# Side-chain replacements in a minibinder against a DUF4160 protein

The target was a DUF4160 domain-containing protein from Pseudomonadota.

Target sequence: MPSVSRINGLRVVIYPNDHKLAHVHVIGSGREASFYLNCPEGPPESRESKGFRAHELNPLVEKLMASLDEMCRSWRKIHGSFN

Starting minibinder sequence: QDLLERYKRKYRTIAEKSGGRLARYFYYMALRRARKLLSKEEAKEFIRRFEEFVKEEEARRAQ

In silico complex, binder last:
Amino acid sequence: MPSVSRINGLRVVIYPNDHKLAHVHVIGSGREASFYLNCPEGPPESRESKGFRAHELNPLVEKLMASLDEMCRSWRKIHGSFN
Amino acid sequence: QDLLERYKRKYRTIAEKSGGRLARYFYYMALRRARKLLSKEEAKEFIRRFEEFVKEEEARRAQ
Repeated sequence: MPSVSRINGLRVVIYPNDHKLAHVHVIGSGREASFYLNCPEGPPESRESKGFRAHELNPLVEKLMASLDEMCRSWRKIHGSFN
Repeated sequence: QDLLERYKRKYRTIAEKSGGRLARYFYYMALRRARKLLSKEEAKEFIRRFEEFVKEEEARRAQ
């Protein structure tokens, strides 16, 4: 089961079968965006988005940065490394 | 000591490339990491010196 957290009511998901650079997906309300975490120090940066307006992405980056330790720990637990 | 200098460089890079709001979130994360990774006395010294650096950087950028 992928790691799940929430920011602004949206799901934060880490997929177990994708071994690329550390990243998360933020999903909800028919919208999805992915962000590189740039573990261990960040900052997160947007990768791809669908359904979000540009001004909506910056607050998500800030929330991910605020919980970066948790996100990076979850990625490492699932994938063993950040790259 | 190496940790402090690395975090100073990272803070400055984030502030320049991504802005002061994101850099402030990095600052708070750095404090939490120092408390977890260092002894109590080492963490106190790290926090003192990093806070001083951040105050100087914010003052410089406000000019």

All structures and binding effects described here were computed, and only experiments could confirm them.

## Trial 1: S18N

Following S18N in helix 1, the binder was predicted to bind more tightly than the starting design. Serine had made no stable contact, whereas the longer asparagine just grazed target P43, a contact too faint to explain the gain by itself. This variant became the reference, the best design so far and the basis for further replacements.

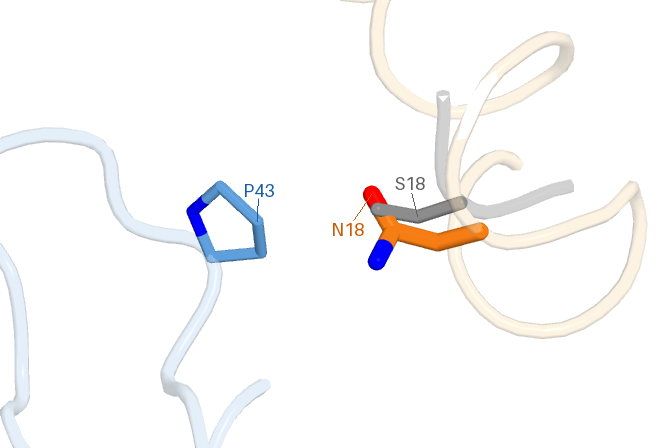
S18N beside target P43, with the old side chain in gray, the new one in orange and the target in blue. Dashes in these pictures mark polar contacts in a single prediction; the text follows the consensus of the predictions, so the two can differ.

## Trial 2: R6N and F26S

The predicted effect of R6N in helix 1 and F26S in helix 2 was strongly detrimental. Binder R6 had formed a salt bridge with target E41, and binder F26 had rested against target M65. The variant could not be placed reliably on the target. Losing either the charge or the aromatic ring could have been responsible, and neither replacement was kept.

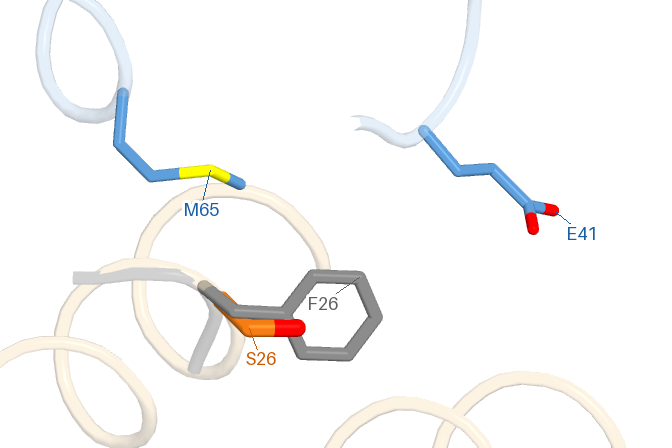
F26S overlaid on the earlier design's pose, with target E41 and M65.

## Trial 3: Y25M and F26Y

For Y25M and F26Y, neighbors in helix 2, the predicted outcome was a gain of affinity. Methionine preserved the packing against target E62, M65 and A66, while the new tyrosine kept target M65 and also reached the loop residues G42 and P43.

Elsewhere, binder Y7 gained a hydrogen bond to target E41, and binder N18 bonded to target N58 through both backbone and side chain. Binder K10 and R33 lost hydrogen bonds to the target backbone, and binder M29 left target L68. Broader coverage of the loop may have helped, although neither replacement was tested alone. Both entered the reference.

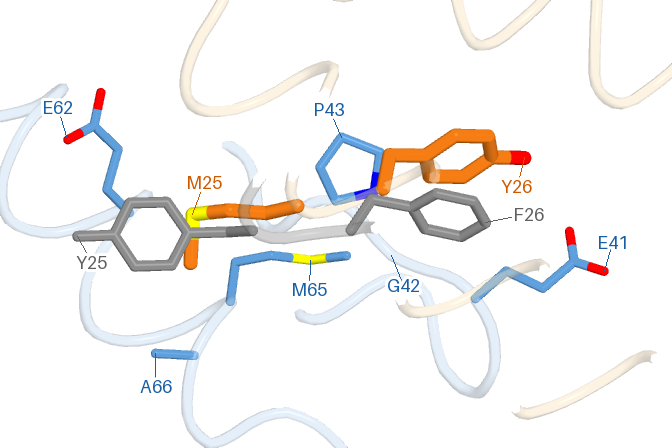
Y25M and F26Y with target E41, G42, P43, E62, M65 and A66.

## Trial 4: R21K and A30M

With R21K and A30M in helix 2, the binder was expected to bind less tightly. Lysine retained arginine's packing and salt bridge with target E62. Methionine reached target E41 where alanine had made no lasting contact, and binder M29 regained target L68. These contacts did not explain the loss, and the reference stayed unchanged.

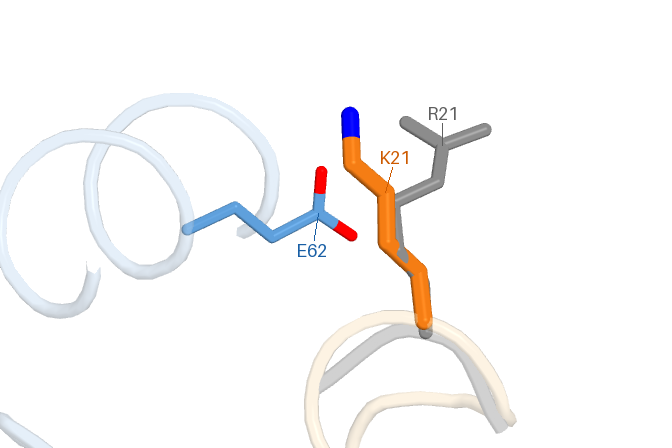
R21K beside target E62.

## Trial 5: L22Y and Y26S

The modelled effect of L22Y and Y26S, both in helix 2, was very unfavorable. Binder L22 had nestled among target P43, V61, E62 and M65, while binder Y26 had covered target G42, P43 and M65. No dependable bound structure emerged. Tyrosine may have crowded the leucine site, or serine may have left a gap beside it. The pair was discarded.

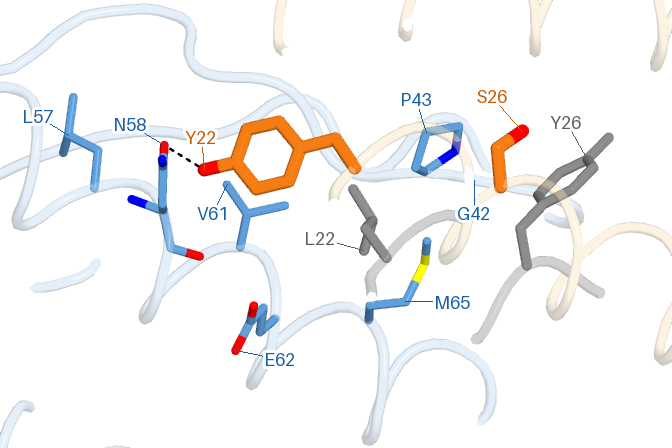
L22Y and Y26S among target residues including G42, P43, V61, E62 and M65.

## Trial 6: R21K and Y26N

For R21K with Y26N, the prediction was a large loss of affinity. The binding arrangement became uncertain, so new contacts could not be assigned. Lysine had preserved the salt bridge to target E62 in trial 4, which cast more suspicion on the small, polar asparagine, a poor substitute for a ring against target P43 and M65. The reference was retained.

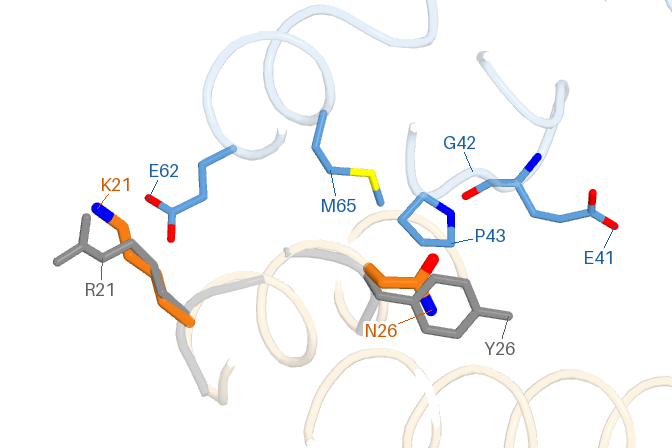
Y26N and R21K with target E41, G42, P43, E62 and M65.

## Trial 7: L22Y and M29R

After L22Y and M29R in helix 2, the binder was predicted to bind far less tightly. Both original side chains had touched target M65, with binder M29 also meeting target E41, and the variant had no trustworthy placement. Extra bulk at position 22 or a charge against a nonpolar surface could each have interfered. Neither replacement was carried forward.

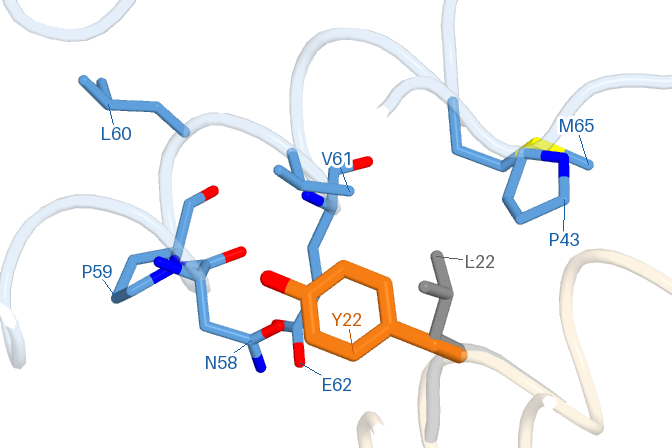
L22Y overlaid on the earlier design's pose, near target P43, N58, V61, E62 and M65.

## Trial 8: N18L and M25Y

The computed effect of N18L and M25Y on binding was severely detrimental. The complex could not be modelled with confidence, but leucine had no polar group to reproduce binder N18's side-chain hydrogen bond to target N58. Tyrosine at binder position 25 had been tolerated at the start, which hinted at N18L as the cause, although its neighbor at position 26 had since changed. The reference stood.

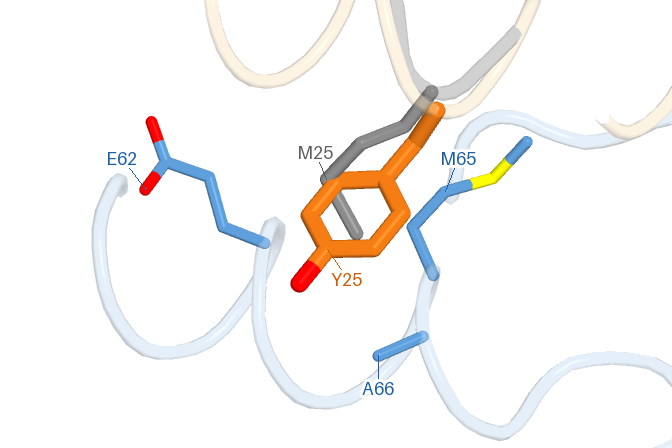
M25Y overlaid on the earlier design's pose, with target E62, M65 and A66.

## Trial 9: R21D

R21D gave a predicted loss of affinity. The salt bridge to target E62 was replaced by a close approach of negative charges, and binder N18 lost its hydrogen bonds to target N58. Binder K10 and R33 regained bonds to the target backbone, and R33 formed a salt bridge with target D69 while giving up its packing on target E41. These gains apparently did not offset the repulsion and lost bonds, and arginine stayed.

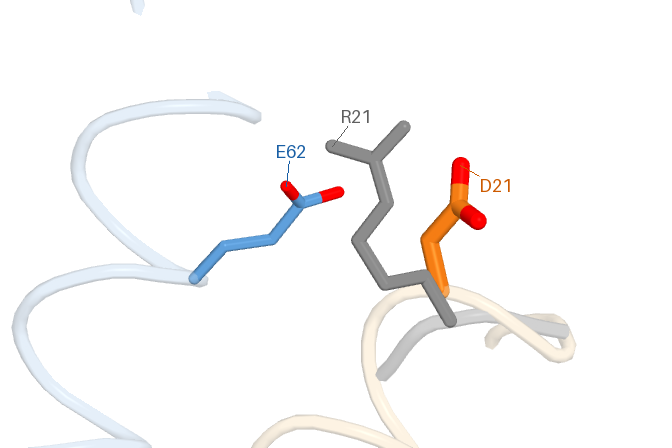
R21D beside target E62.

## Trial 10: N18M and M25A

Following N18M and M25A, the binder was expected to hold the target much more weakly. Its position on the target was unresolved. Methionine could not supply asparagine's amide for bonding to target N58, and alanine was probably too short to span target E62, M65 and A66. The two effects could not be separated, and both replacements were dropped.

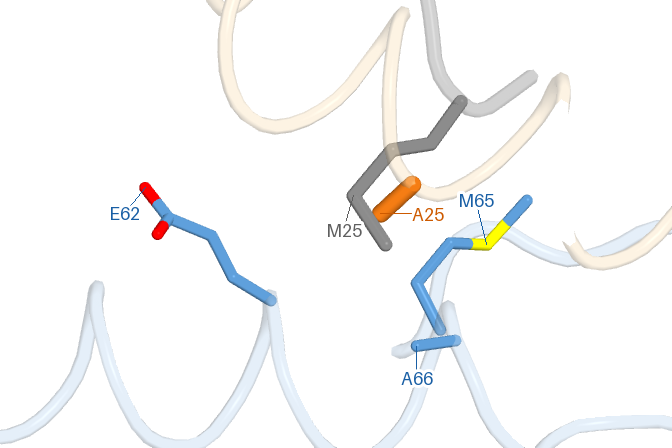
M25A with target E62, M65 and A66.

## Trial 11: R6N and R21F

The effect of R6N and R21F on predicted binding was highly unfavorable. Asparagine lost touch with target E41, and phenylalanine still leaned on target E62 but could not pair with its charge. Both salt bridges thus disappeared, a plausible cause of the decline even though binder M29 regained target L68. The reference did not change.

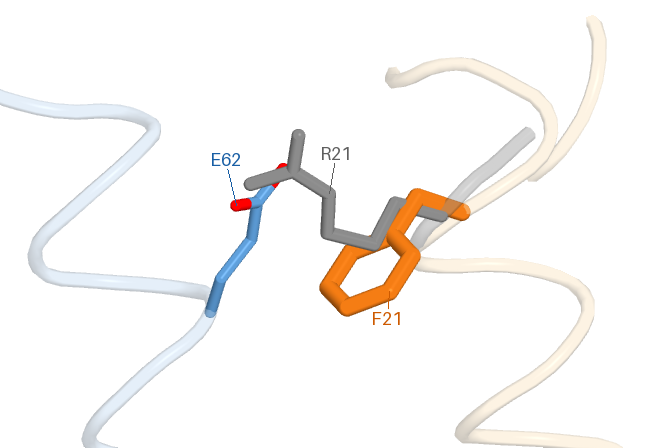
R21F beside target E62.

## Trial 12: Y7N and M29H

For Y7N in helix 1 and M29H in helix 2, the predicted outcome was a large gain of affinity. Asparagine gave up tyrosine's packing and hydrogen bond with target E41. Histidine kept methionine's contacts with target E41 and M65, added target L68, and formed a hydrogen bond to the backbone of target P40. Binder K10 recovered its bond to the backbone of target G42, while binder R33 lost a salt bridge to target E41.

A ring able both to pack and to donate a hydrogen bond seemed well suited to this junction of loop and helix. Removing the bulky tyrosine might also have let the loop settle, so the credit belonged to the pair. Both joined the reference.

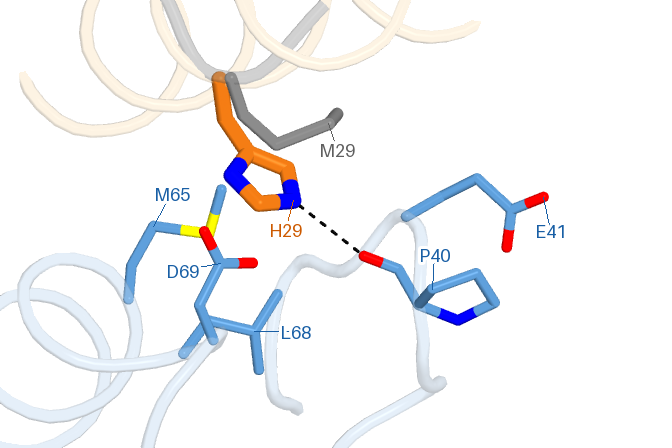
M29H with target P40, E41, M65, L68 and D69.

## Trial 13: N18G and Y26T

With N18G and Y26T, the binder was predicted to bind much less tightly. Glycine lost the hydrogen bonds to target N58, and threonine only brushed target P43 and M65. Binder H29 traded its bond to target P40 for one to target D69, and binder L22 slipped off target E62. The smaller side chains appeared to have unsettled their neighbors as well, and neither was kept.

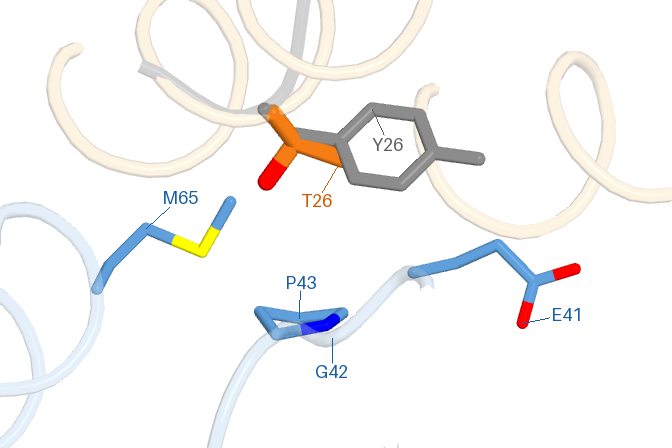
Y26T with target E41, G42, P43 and M65.

## Trial 14: M25W and R33L

The modelled effect of M25W and R33L in helix 2 was strongly detrimental. Binder M25 had lain along the target helix, and binder R33 against target P40 and E41. With no reliable structure for the variant, excess bulk from tryptophan and the loss of arginine's reach and charge both remained possible causes. The reference was retained.

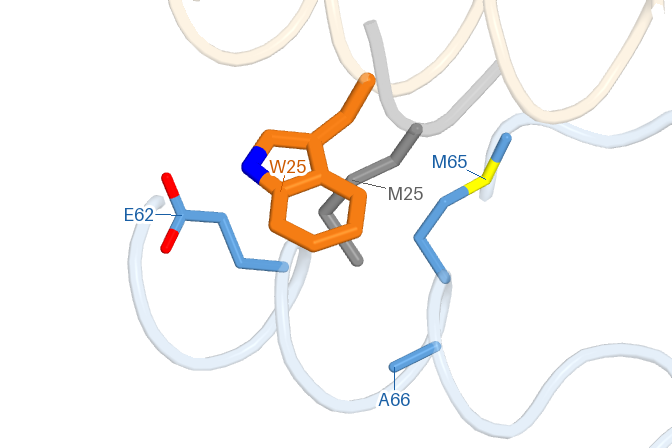
M25W with target E62, M65 and A66.

## Trial 15: H29K and K36R

H29K and K36R in helix 2 produced a large computed loss of affinity. The new lysine kept target M65 and L68 and formed a salt bridge with target D69, but lost histidine's contacts with target P40 and E41. Binder Y26 also left target G42 and P43, and binder M25 left target E62. Position 36 made no stable contact before or after, so the weakened hold on the loop was the likelier cause. Both replacements were set aside.

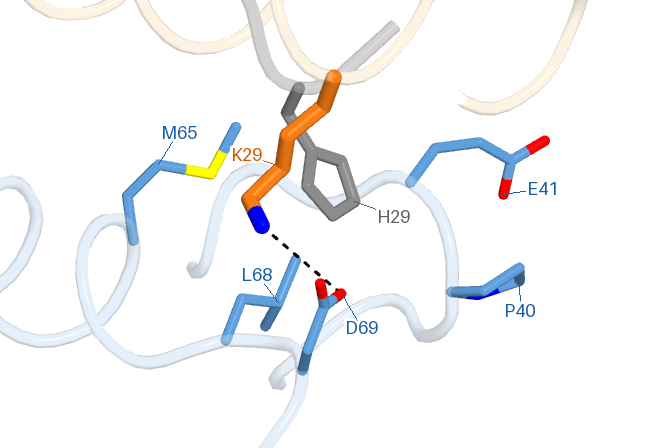
H29K with target P40, E41, M65, L68 and D69.

## Trial 16: K10H and R21D

Following K10H in helix 1 and R21D in helix 2, the binder was expected to bind far more weakly. No convincing bound arrangement was found. R21D alone had been unfavorable in an earlier reference, and the shorter histidine may have added to the cost by missing lysine's hydrogen bond to the backbone of target G42. The reference stood.

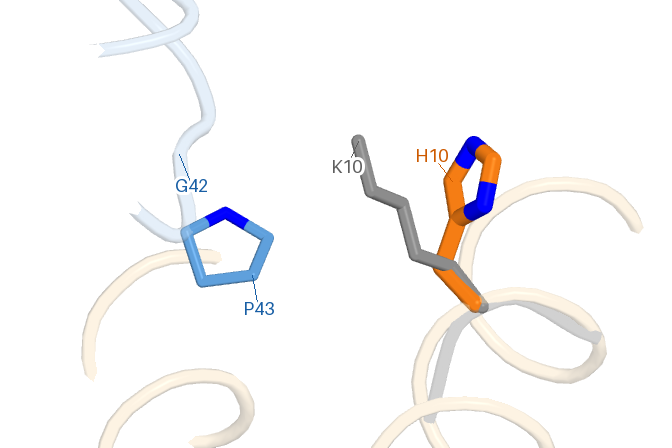
K10H overlaid on the earlier design's pose, with target G42 and P43.

## Trial 17: R33N

The predicted effect of R33N was severely detrimental. Arginine had packed against target P40 and E41, which asparagine scarcely reached. Because this replacement stood alone, it showed that the position mattered, probably through arginine's length and perhaps its charge near an acidic surface. Arginine was kept.

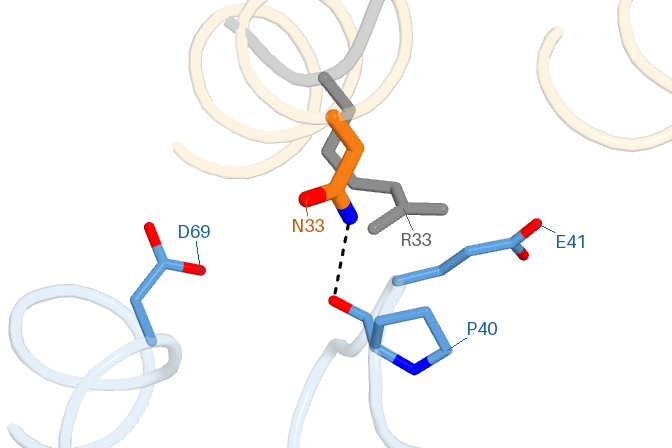
R33N with target P40, E41 and D69.

## Trial 18: L22V

For L22V, the predicted outcome was a loss of affinity. Valine kept contact with target E62 but no longer reached target P43, V61 or M65, and binder Y26 also lost target P43. Both side chains were nonpolar, so size and shape probably made the difference. Leucine remained in the reference.

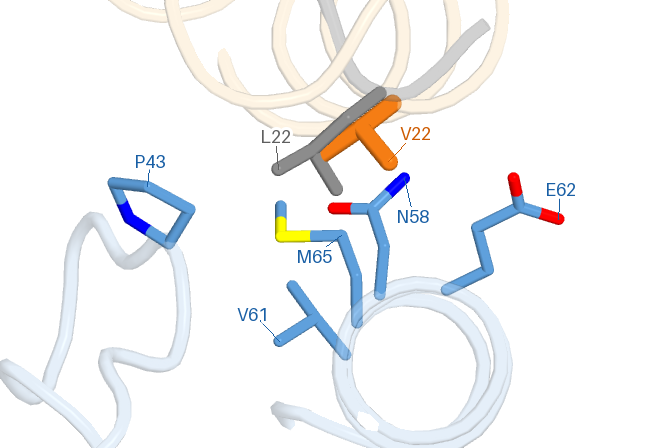
L22V with target P43, N58, V61, E62 and M65.

## The final design and what the target favored

The best design came from trial 12. It carried Y7N, S18N, Y25M, F26Y and M29H, had a confidently modelled interface, and was predicted to bind far better than the starting design.

Final sequence: QDLLERNKRKYRTIAEKNGGRLARMYYYHALRRARKLLSKEEAKEFIRRFEEFVKEEEARRAQ

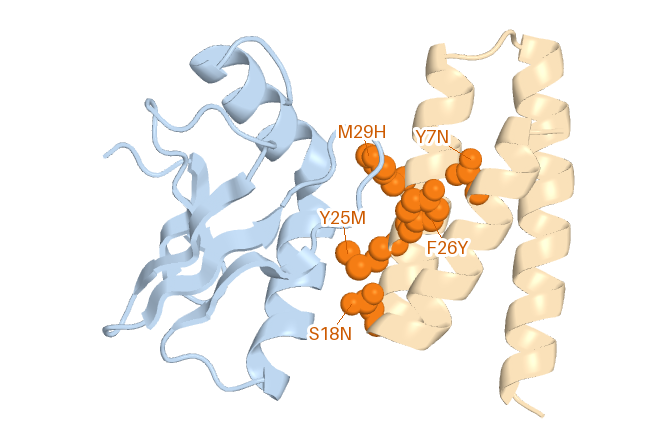
The final complex, with the target in pale blue, the binder in pale orange and side chains that differ from the start as orange spheres.

The predictions favored a binder whose helix 2 engaged both the target's P40 to P43 loop and its helix around M65. On the binder, this meant a medium-sized nonpolar leucine at 22, a flexible methionine at 25, an aromatic tyrosine at 26, a hydrogen-bonding histidine at 29 and a long arginine at 33. Binder R21 supplied a positive charge opposite target E62. From binder helix 1, K10 bonded to the backbone of target G42, I14 rested on target P43, and N18 bonded to target N58.

The predictions disfavored a negative charge at binder position 21 and shorter side chains at 22 or 33. Less certainly, because the replacements came in pairs, they disfavored large rings at 22 or 25, small residues at 25 or 26, lysine at 29, and the loss of asparagine at 18. New salt bridges to target D69 did not rescue variants that had lost contacts elsewhere.